The target was an Rrf2 family transcriptional regulator from a Tissierellia bacterium, possibly a single domain of it. The site was mostly helical, with some adjoining loop residues, and the binder was an 83-residue minibinder.

Target sequence: MNISSRGRYGLRAMCELAMSAEETKLSLRTIASNQDLPLRYMEHLFAQLKSAGLVESSRGAQGGYSLARRPEEITVREVVSALEGEPSVLSCAGQSCEDECPRMESCLTKPLWEQIDLVASDLMSRITLADLLAGNIPNRKENE

Starting binder: GGWVAEVLEQLEDTLPREVYEMIKWMMEQVEKDADDLSLDEIEEMIEEYFEFLKKEYADQVSDEELEEIKERFLEAAREHFGQ

A model of the two together, with the target as the first chain:
């Protein structure tokens, strides 16, 4: 599963908002400093998060951001999807394969990579920001 | 047809895919903002972004290689906006 640095840093920023919800440290400058990231990079990430309805901008004294929903209501999948908004062609080992695929092997393995992507997506859909804050990853599927 | 695209074309297939895609995304953002910035400000953005890239991708690309790529983007910006 290929989650880019954007997805990772976006998730960390969202977790930081969730932890600091009652604090006045909602500015992108503070978040960028805490993450050791360029402020403009953080601004672009938050534009995408806002466009996806995951954060709301605050104009007042702070000029910063807050979560649009409670941490228990925002999934990892939603955050990652907002920031990785490219088509799933990024599993390109098999996706760049066209009718001219030079090897049957790449065609044969494409379903495997697609299944891995689906499993990862399903897992991310079950984990919320609140789960991350608690250190709780619930996908052990309480199997035996 | 942008000055960023010219450099990106030279880089495609020379870098780990994740690194290339991040550079592409960041530099496309610089190009979008460029109309509202001076050349000095554009160069500062590029410098700041490549310092971040060096930290983020230290395991995949050397600092020296990223420095060379940075200089290509700086040079392209200077040619495009400086005359």
């Amino acid at each position: 599963m290929n989650i880019s640095s954007r997805g990772r840093y976006g998730l960390r920023a969202m977790c930081e908002l969730a932890m600091s919800a009652e604090e006045t440290k909602l500015s992108l400058r503070t978040i960028a400093s805490n993450q050791d990231l360029p402020l403009r990079y953080m601004e672009h990430l938050f534009a995408q998060l806002k466009s996806a309805g995951l954060v709301e901008s605050s104009r007042g004294a702070q000029g910063g951001y807050s979560l649009a929903r409670r941490p228990e209501e925002i999934t990892v999948r939603e955050v990652v999807s907002a920031l990785e908004g490219e088509p799933s062609v990024l599993s390109c080992a098999g996706q760049s394969c066209e009718d001219e695929c030079p090897r049957m092997e790449s065609c044969l393995t494409k379903p495997l990579w697609e299944q891995i992507d689906l499993v990862a997506s399903d897992l991310m859909s079950r984990i919320t920001l609140a789960d991350l804050l608690a250190g709780n990853i619930p996908n052990r599927k309480e199997n035996e | 047809g942008g000055w960023v695209a010219e450099v990106l074309e030279q880089l495609e297939d020379t870098l780990p895919r994740e690194v290339y895609e991040m550079i592409k995304w960041m530099m496309e953002q610089v190009e979008k903002d460029a109309d509202d910035l001076s050349l000095d400000e554009i160069e500062e953005m590029i410098e700041e972004y490549f310092e971040f890239l060096k930290k983020e991708y230290a395991d995949q690309v050397s600092d020296e290689e990223l420095e060379e790529i940075k200089e290509r983007f700086l040079e392209a910006a200077r040619e495009h906006f400086g005359q």

All structures and binding outcomes here were computed, and none came from an experiment.

The first candidate combined Arg17Met in binder helix 2 with Glu56Arg in helix 3. The starting design had no reliable placement on the target, so neither old residue had known contacts. For this variant, the predicted affinity declined. It also lacked a dependable pose, leaving the decline unexplained.

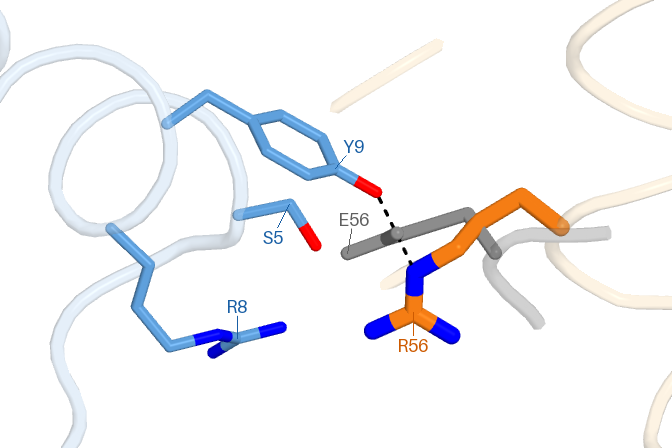
Glu56Arg with target Ser5, Arg8 and Tyr9; close-ups show the old side chain in gray, the new one in orange and target residues in blue. In every panel, a dashed line is a polar contact in that particular model; the text follows the consensus of the predictions, so the two can differ.

Gln29Ser changed a helix 2 residue whose contacts were likewise unknown. Predicted binding strength seemed level with the running best. The binder still had no settled position, so this said little about serine at an interface.

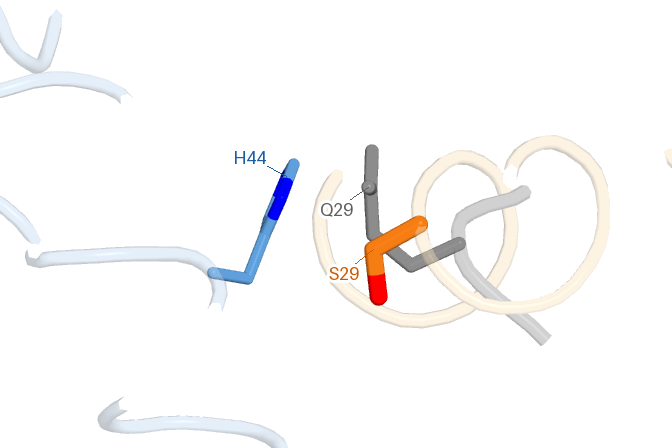
Gln29Ser with target His44.

Met22Asn in helix 2 and Met45Val in helix 3 replaced methionines with no assignable partners. The variant was predicted to bind far more avidly and became the running best. A credible pose emerged, with Asn22 hydrogen bonded to target Tyr41 and Val45 against target Arg40. The shorter side chains may have let the helices seat, though neither mutation could be credited alone.

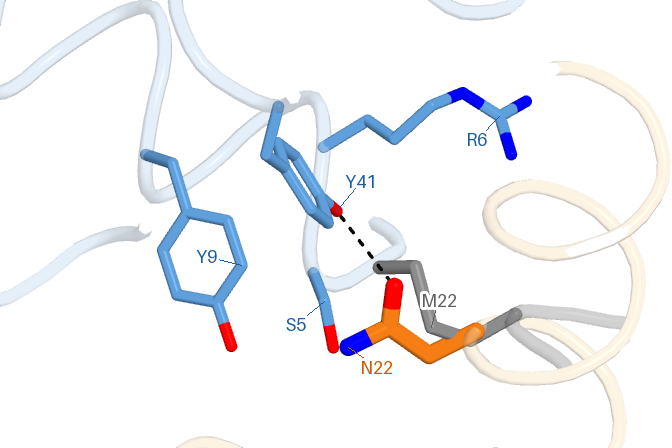
Met22Asn with target Ser5, Arg6, Tyr9 and Tyr41.

Tyr49Val, in helix 3, removed a ring that rested on target Pro38 and Arg40. From what the model said, it likely had no effect on binding. Val49 touched target Tyr41 instead, and binder Asn22 switched its hydrogen bond from Tyr41 to target Tyr9. The gains and losses may have balanced.

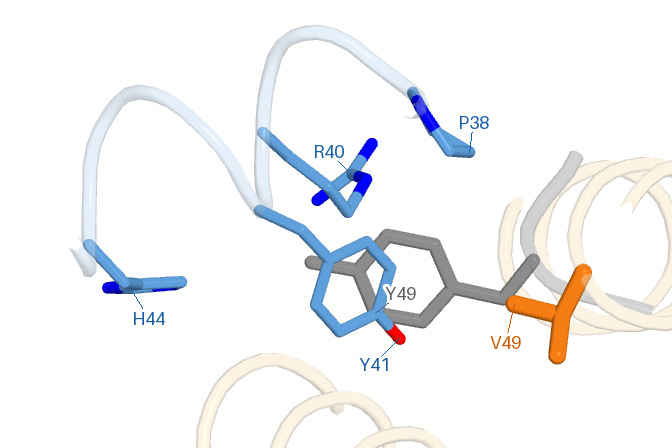
Tyr49Val with target Pro38, Arg40, Tyr41 and His44.

Asn22Glu came with Asp33Ile, both in helix 2. Asn22 had bonded to target Tyr41, while Asp33 had formed a salt bridge with target Arg40 and a hydrogen bond with His44. The computed affinity declined. Glu22 kept the Tyr41 bond, but Ile33 merely lay against Arg40. Losing the charge pair was a plausible cost, although the mutations were not separated.

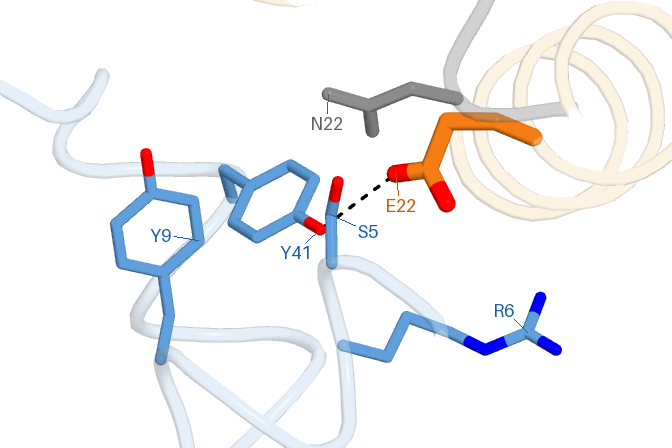
Asn22Glu with target Ser5, Arg6, Tyr9 and Tyr41.

Gln29Leu was paired with Leu37Gln in a binder loop. Gln29 had packed against and hydrogen bonded to target His44, and the loop leucine had leaned on target Arg40. Modelled binding strength seemed lower than for the running best. Leu29 still met His44 but could not hydrogen bond, and Gln37 only grazed Arg40. Either loss could have contributed.

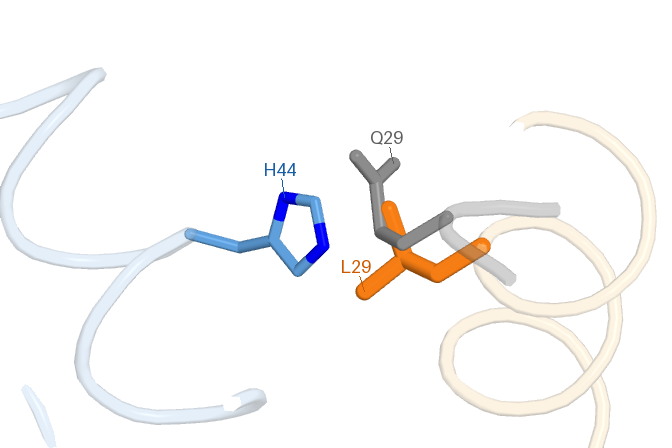
Gln29Leu with target His44.

Phe52Leu altered a helix 3 residue nestled against target Tyr9, Leu37 and Pro38. The variant was expected to bind about as well as the running best. Leu52 gave up Pro38 but kept the other partners, and binder Lys55 gained a salt bridge to target Asp36. A smaller hydrophobic side chain apparently served this patch adequately.

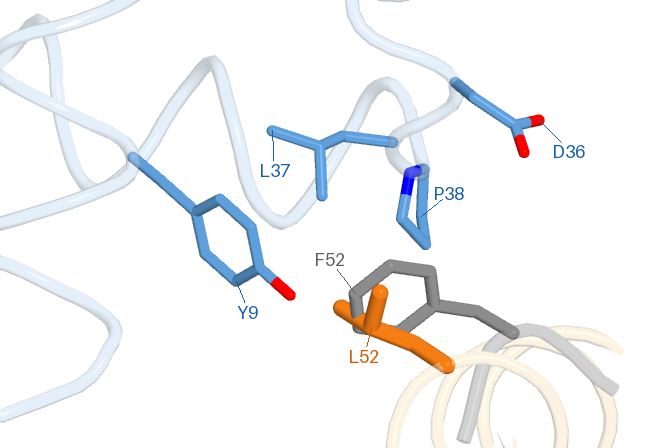
Phe52Leu with target Tyr9, Asp36, Leu37 and Pro38.

Tyr49Leu again replaced the ring lying on target Pro38 and Arg40. According to the model, it likely diminished binding. Leu49 retained only Pro38. Unlike valine, it found no new contact with target Tyr41, which might explain the difference between them.

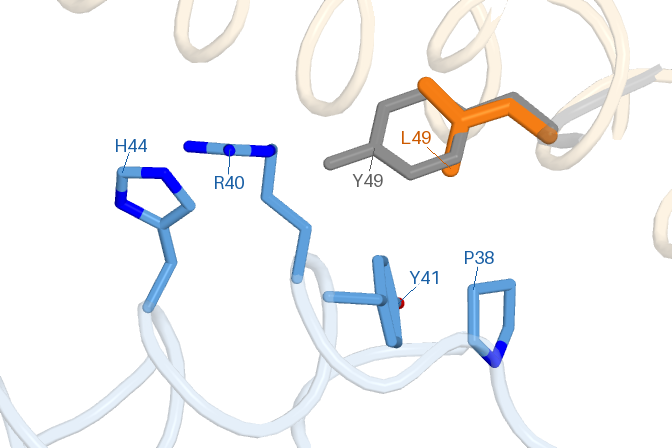
Tyr49Leu with target Pro38, Arg40, Tyr41 and His44.

Met26Phe changed a helix 2 residue that touched target Tyr41. The predicted affinity improved, and this variant became the running best. Phe26 reached target Arg40 and His44 as well as Tyr41, so its broad, rigid ring probably covered this surface better than methionine had. Nearby, binder Trp25 gained a hydrogen bond to target Gln48, while Gln29 lost its bond to His44.

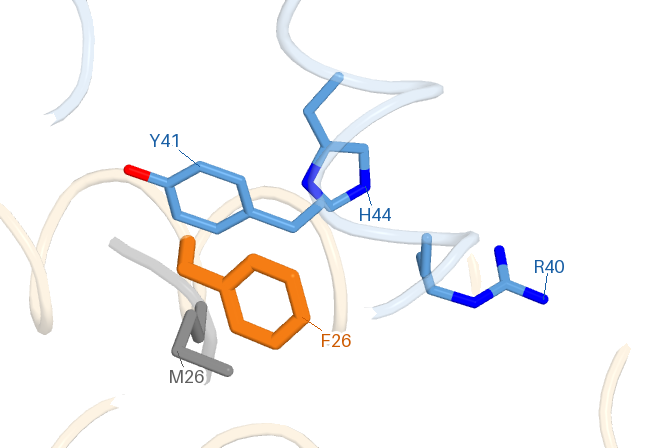
Met26Phe with target Arg40, Tyr41 and His44.

Phe26Met was combined with Tyr49His. Phe26 had covered target Arg40, Tyr41 and His44, and Tyr49 by then sat against Tyr41. Computed binding strength seemed far lower than for the running best. Met26 kept only Tyr41, and His49 touched Pro38 instead. The drop exceeded the earlier gain from Phe26, suggesting that the smaller, polar histidine added a cost of its own.

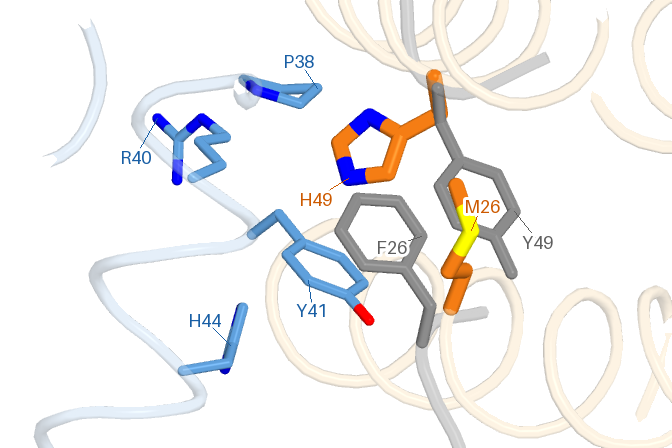
Phe26Met and Tyr49His with target Pro38, Arg40, Tyr41 and His44.

Asp33Glu and Leu37Ala changed binder residues that both met target Arg40, with Asp33 also bonding to His44. The variant was predicted to bind about as well as the running best. Glu33 preserved the salt bridge without the His44 bond, and Ala37 had no lasting target contact. The negative charge therefore seemed more important than side chain length or the loop's packing.

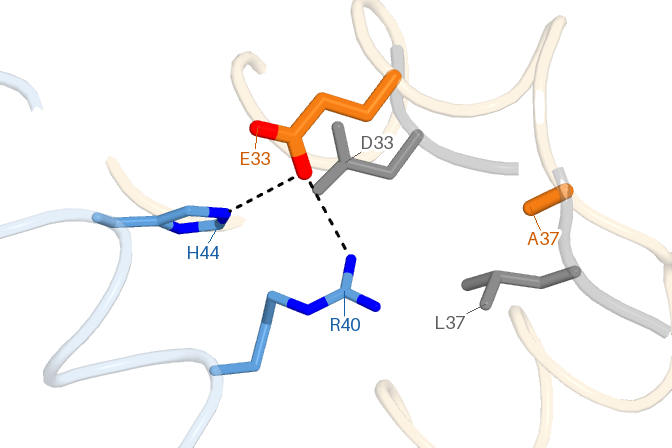
Asp33Glu and Leu37Ala with target Arg40 and His44.

Glu18Asp, in helix 2, came with Tyr49Phe. Glu18 had touched target Ser4 and bonded to the backbone of Ser5, while Tyr49 had rested on Tyr41. The model indicated that the pair likely enhanced binding, and both were carried into the running best. Asp18 bonded to the side chain and backbone of Ser5, Phe49 stayed on Tyr41, and binder Gln29 regained its His44 bond. A short carboxylate may have suited the start of that target helix, but the mutations shared the credit.

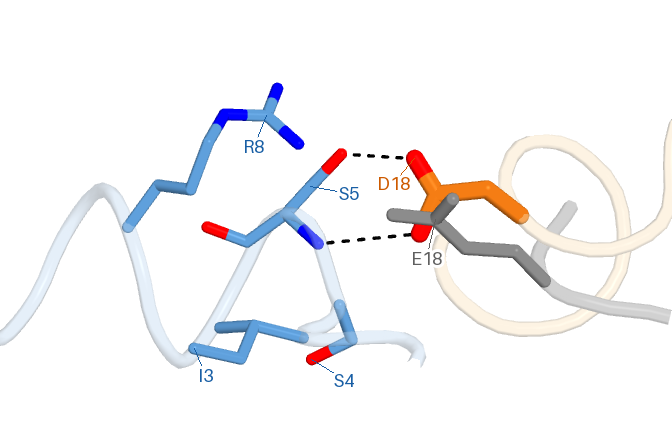
Glu18Asp with target Ile3, Ser4, Ser5 and Arg8.

Gln29Gly and Leu37Glu replaced the binder glutamine that packed on and bonded to target His44 and the loop leucine against Arg40. The modelled affinity declined. Glu37 formed a salt bridge with Arg40, but Gly29 scarcely reached His44, and binder Asp33 lost its bond to that histidine. The weaker hold on His44 was a possible cause.

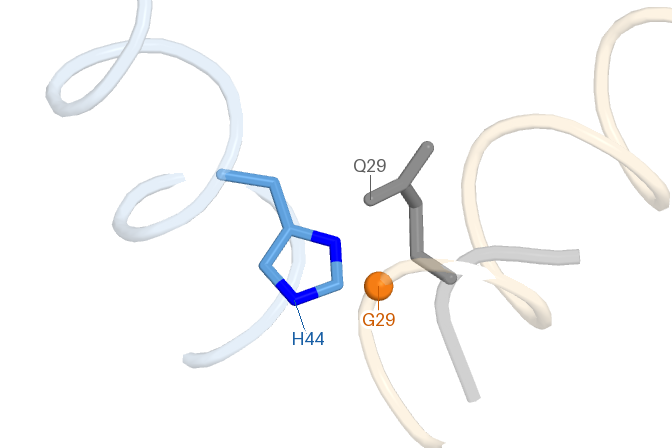
Gln29Gly with target His44.

Phe49Tyr was joined by Lys55Arg in helix 3. Phe49 had lain against target Tyr41, and Lys55 had only brushed Asp36. Predicted binding strength seemed lower than for the running best. Tyr49 kept Tyr41, and Arg55 gained a salt bridge and a backbone hydrogen bond with Asp36. However, binder Asp18 lost its bonds to target Ser5, which may have outweighed those gains.

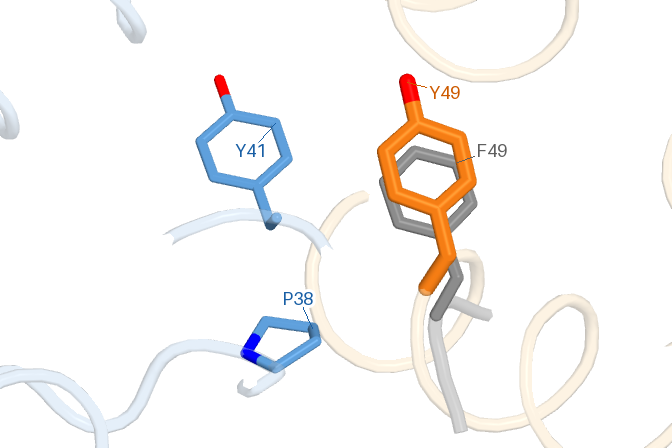
Phe49Tyr with target Pro38 and Tyr41.

Gln29Val and Phe49Ile replaced binder residues that met target His44 and Tyr41, respectively. The variant was expected to bind far less avidly than the running best. Val29 touched Arg40, Tyr41 and His44 without hydrogen bonding, and Ile49 stayed on Tyr41. Binder Asp18 lost its bonds to Ser5, and Asn22 traded its Tyr41 bond for Ser5 and Tyr9. Together, the branched side chains may have shifted helix 2 unfavorably.

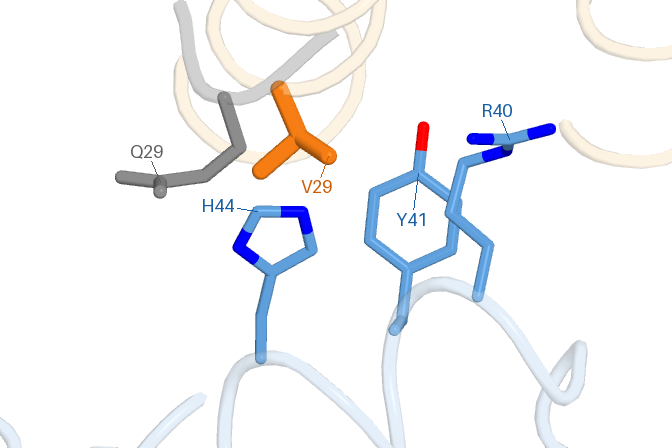
Gln29Val with target Arg40, Tyr41 and His44.

Asn22Leu and Phe26Asn changed the binder residues flanking target Tyr41: Asn22 had bonded to it, and Phe26 had covered it and Arg40. From what the model said, the pair likely diminished binding greatly. No reliable pose remained. Exchanging polar and hydrophobic character at these positions probably undid the fit around Tyr41, though their separate effects were unknown.

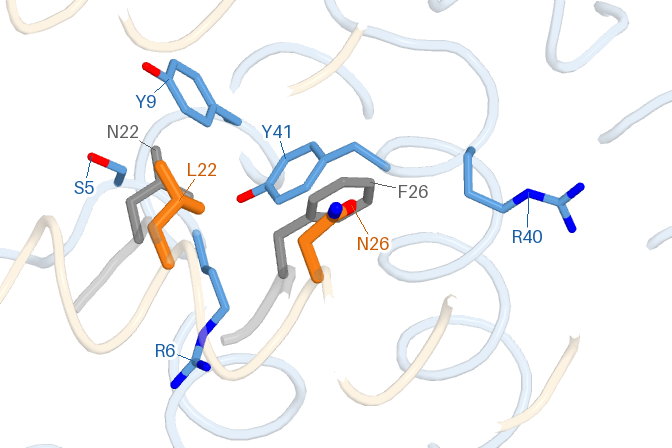
Asn22Leu and Phe26Asn with target Ser5, Arg6, Tyr9, Arg40 and Tyr41.

Gln29Gly, on its own, removed the side chain that packed against and bonded to target His44. The computed affinity declined. Gly29 hardly met His44, and binder Asp33 again lost its bond there. Lost contact and glycine's poor helix propensity were both plausible reasons, and this mutation could account for the earlier decline alongside Leu37Glu.

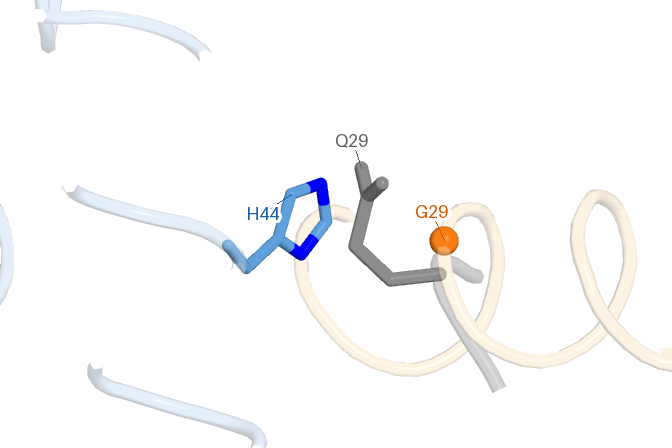
Gln29Gly with target His44.

Leu37Glu, on its own, replaced the binder loop leucine resting on target Arg40. Predicted binding strength seemed level with the running best. Glu37 made a salt bridge with Arg40, perhaps adding little because binder Asp33 already paired with that charge.

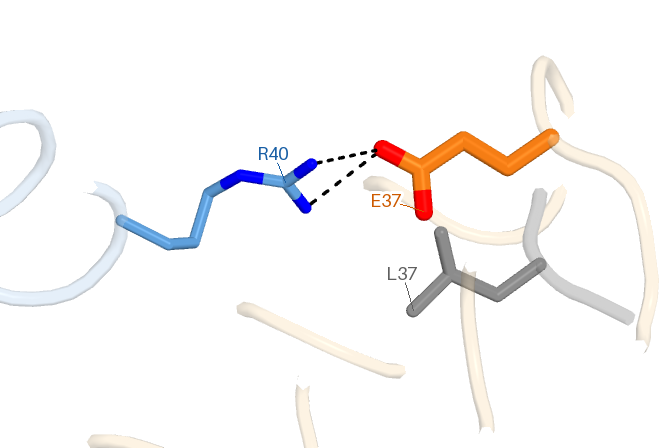
Leu37Glu with target Arg40.

The best design overall carried Glu18Asp, Met22Asn, Met26Phe, Met45Val and Tyr49Phe. It had a confidently modelled interface and was predicted to bind far better than the starting design.

Final binder: GGWVAEVLEQLEDTLPRDVYENIKWFMEQVEKDADDLSLDEIEEVIEEFFEFLKKEYADQVSDEELEEIKERFLEAAREHFGQ

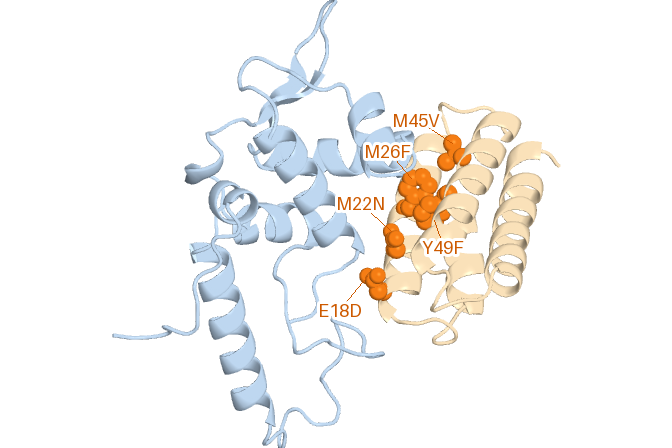
The whole final complex, with the target in pale blue, the binder in pale orange and side chains that differ from the start as orange spheres.

The predictions favored a binder whose helices 2 and 3 closed around target Arg40, Tyr41 and His44. On helix 2, that meant an aromatic ring at position 26, glutamine at 29 against His44, and an acid at 33 for Arg40. Asn22 at target Tyr41 and Asp18 at Ser5 were also favored, though each arrived with another mutation. On helix 3, Val45 met Arg40, Phe49 met Tyr41, and position 52 accepted phenylalanine or leucine against target Tyr9 and Leu37.

Binder Trp25 was never varied but packed broadly, on target Arg6, Tyr41, His44, Leu45 and Gln48. Binder Glu56 paired with target Arg8 and bonded to Tyr9. Loop position 37 was permissive, tolerating glutamate and, alongside Glu33, alanine.

The predictions argued against glycine at binder position 29 and leucine or histidine at 49. Less directly, they disfavored hydrophobic replacements at 29 or 33, a hydrophobic 22 combined with a polar 26, and extra contacts gained at the expense of the hydrogen bonds to target Ser5.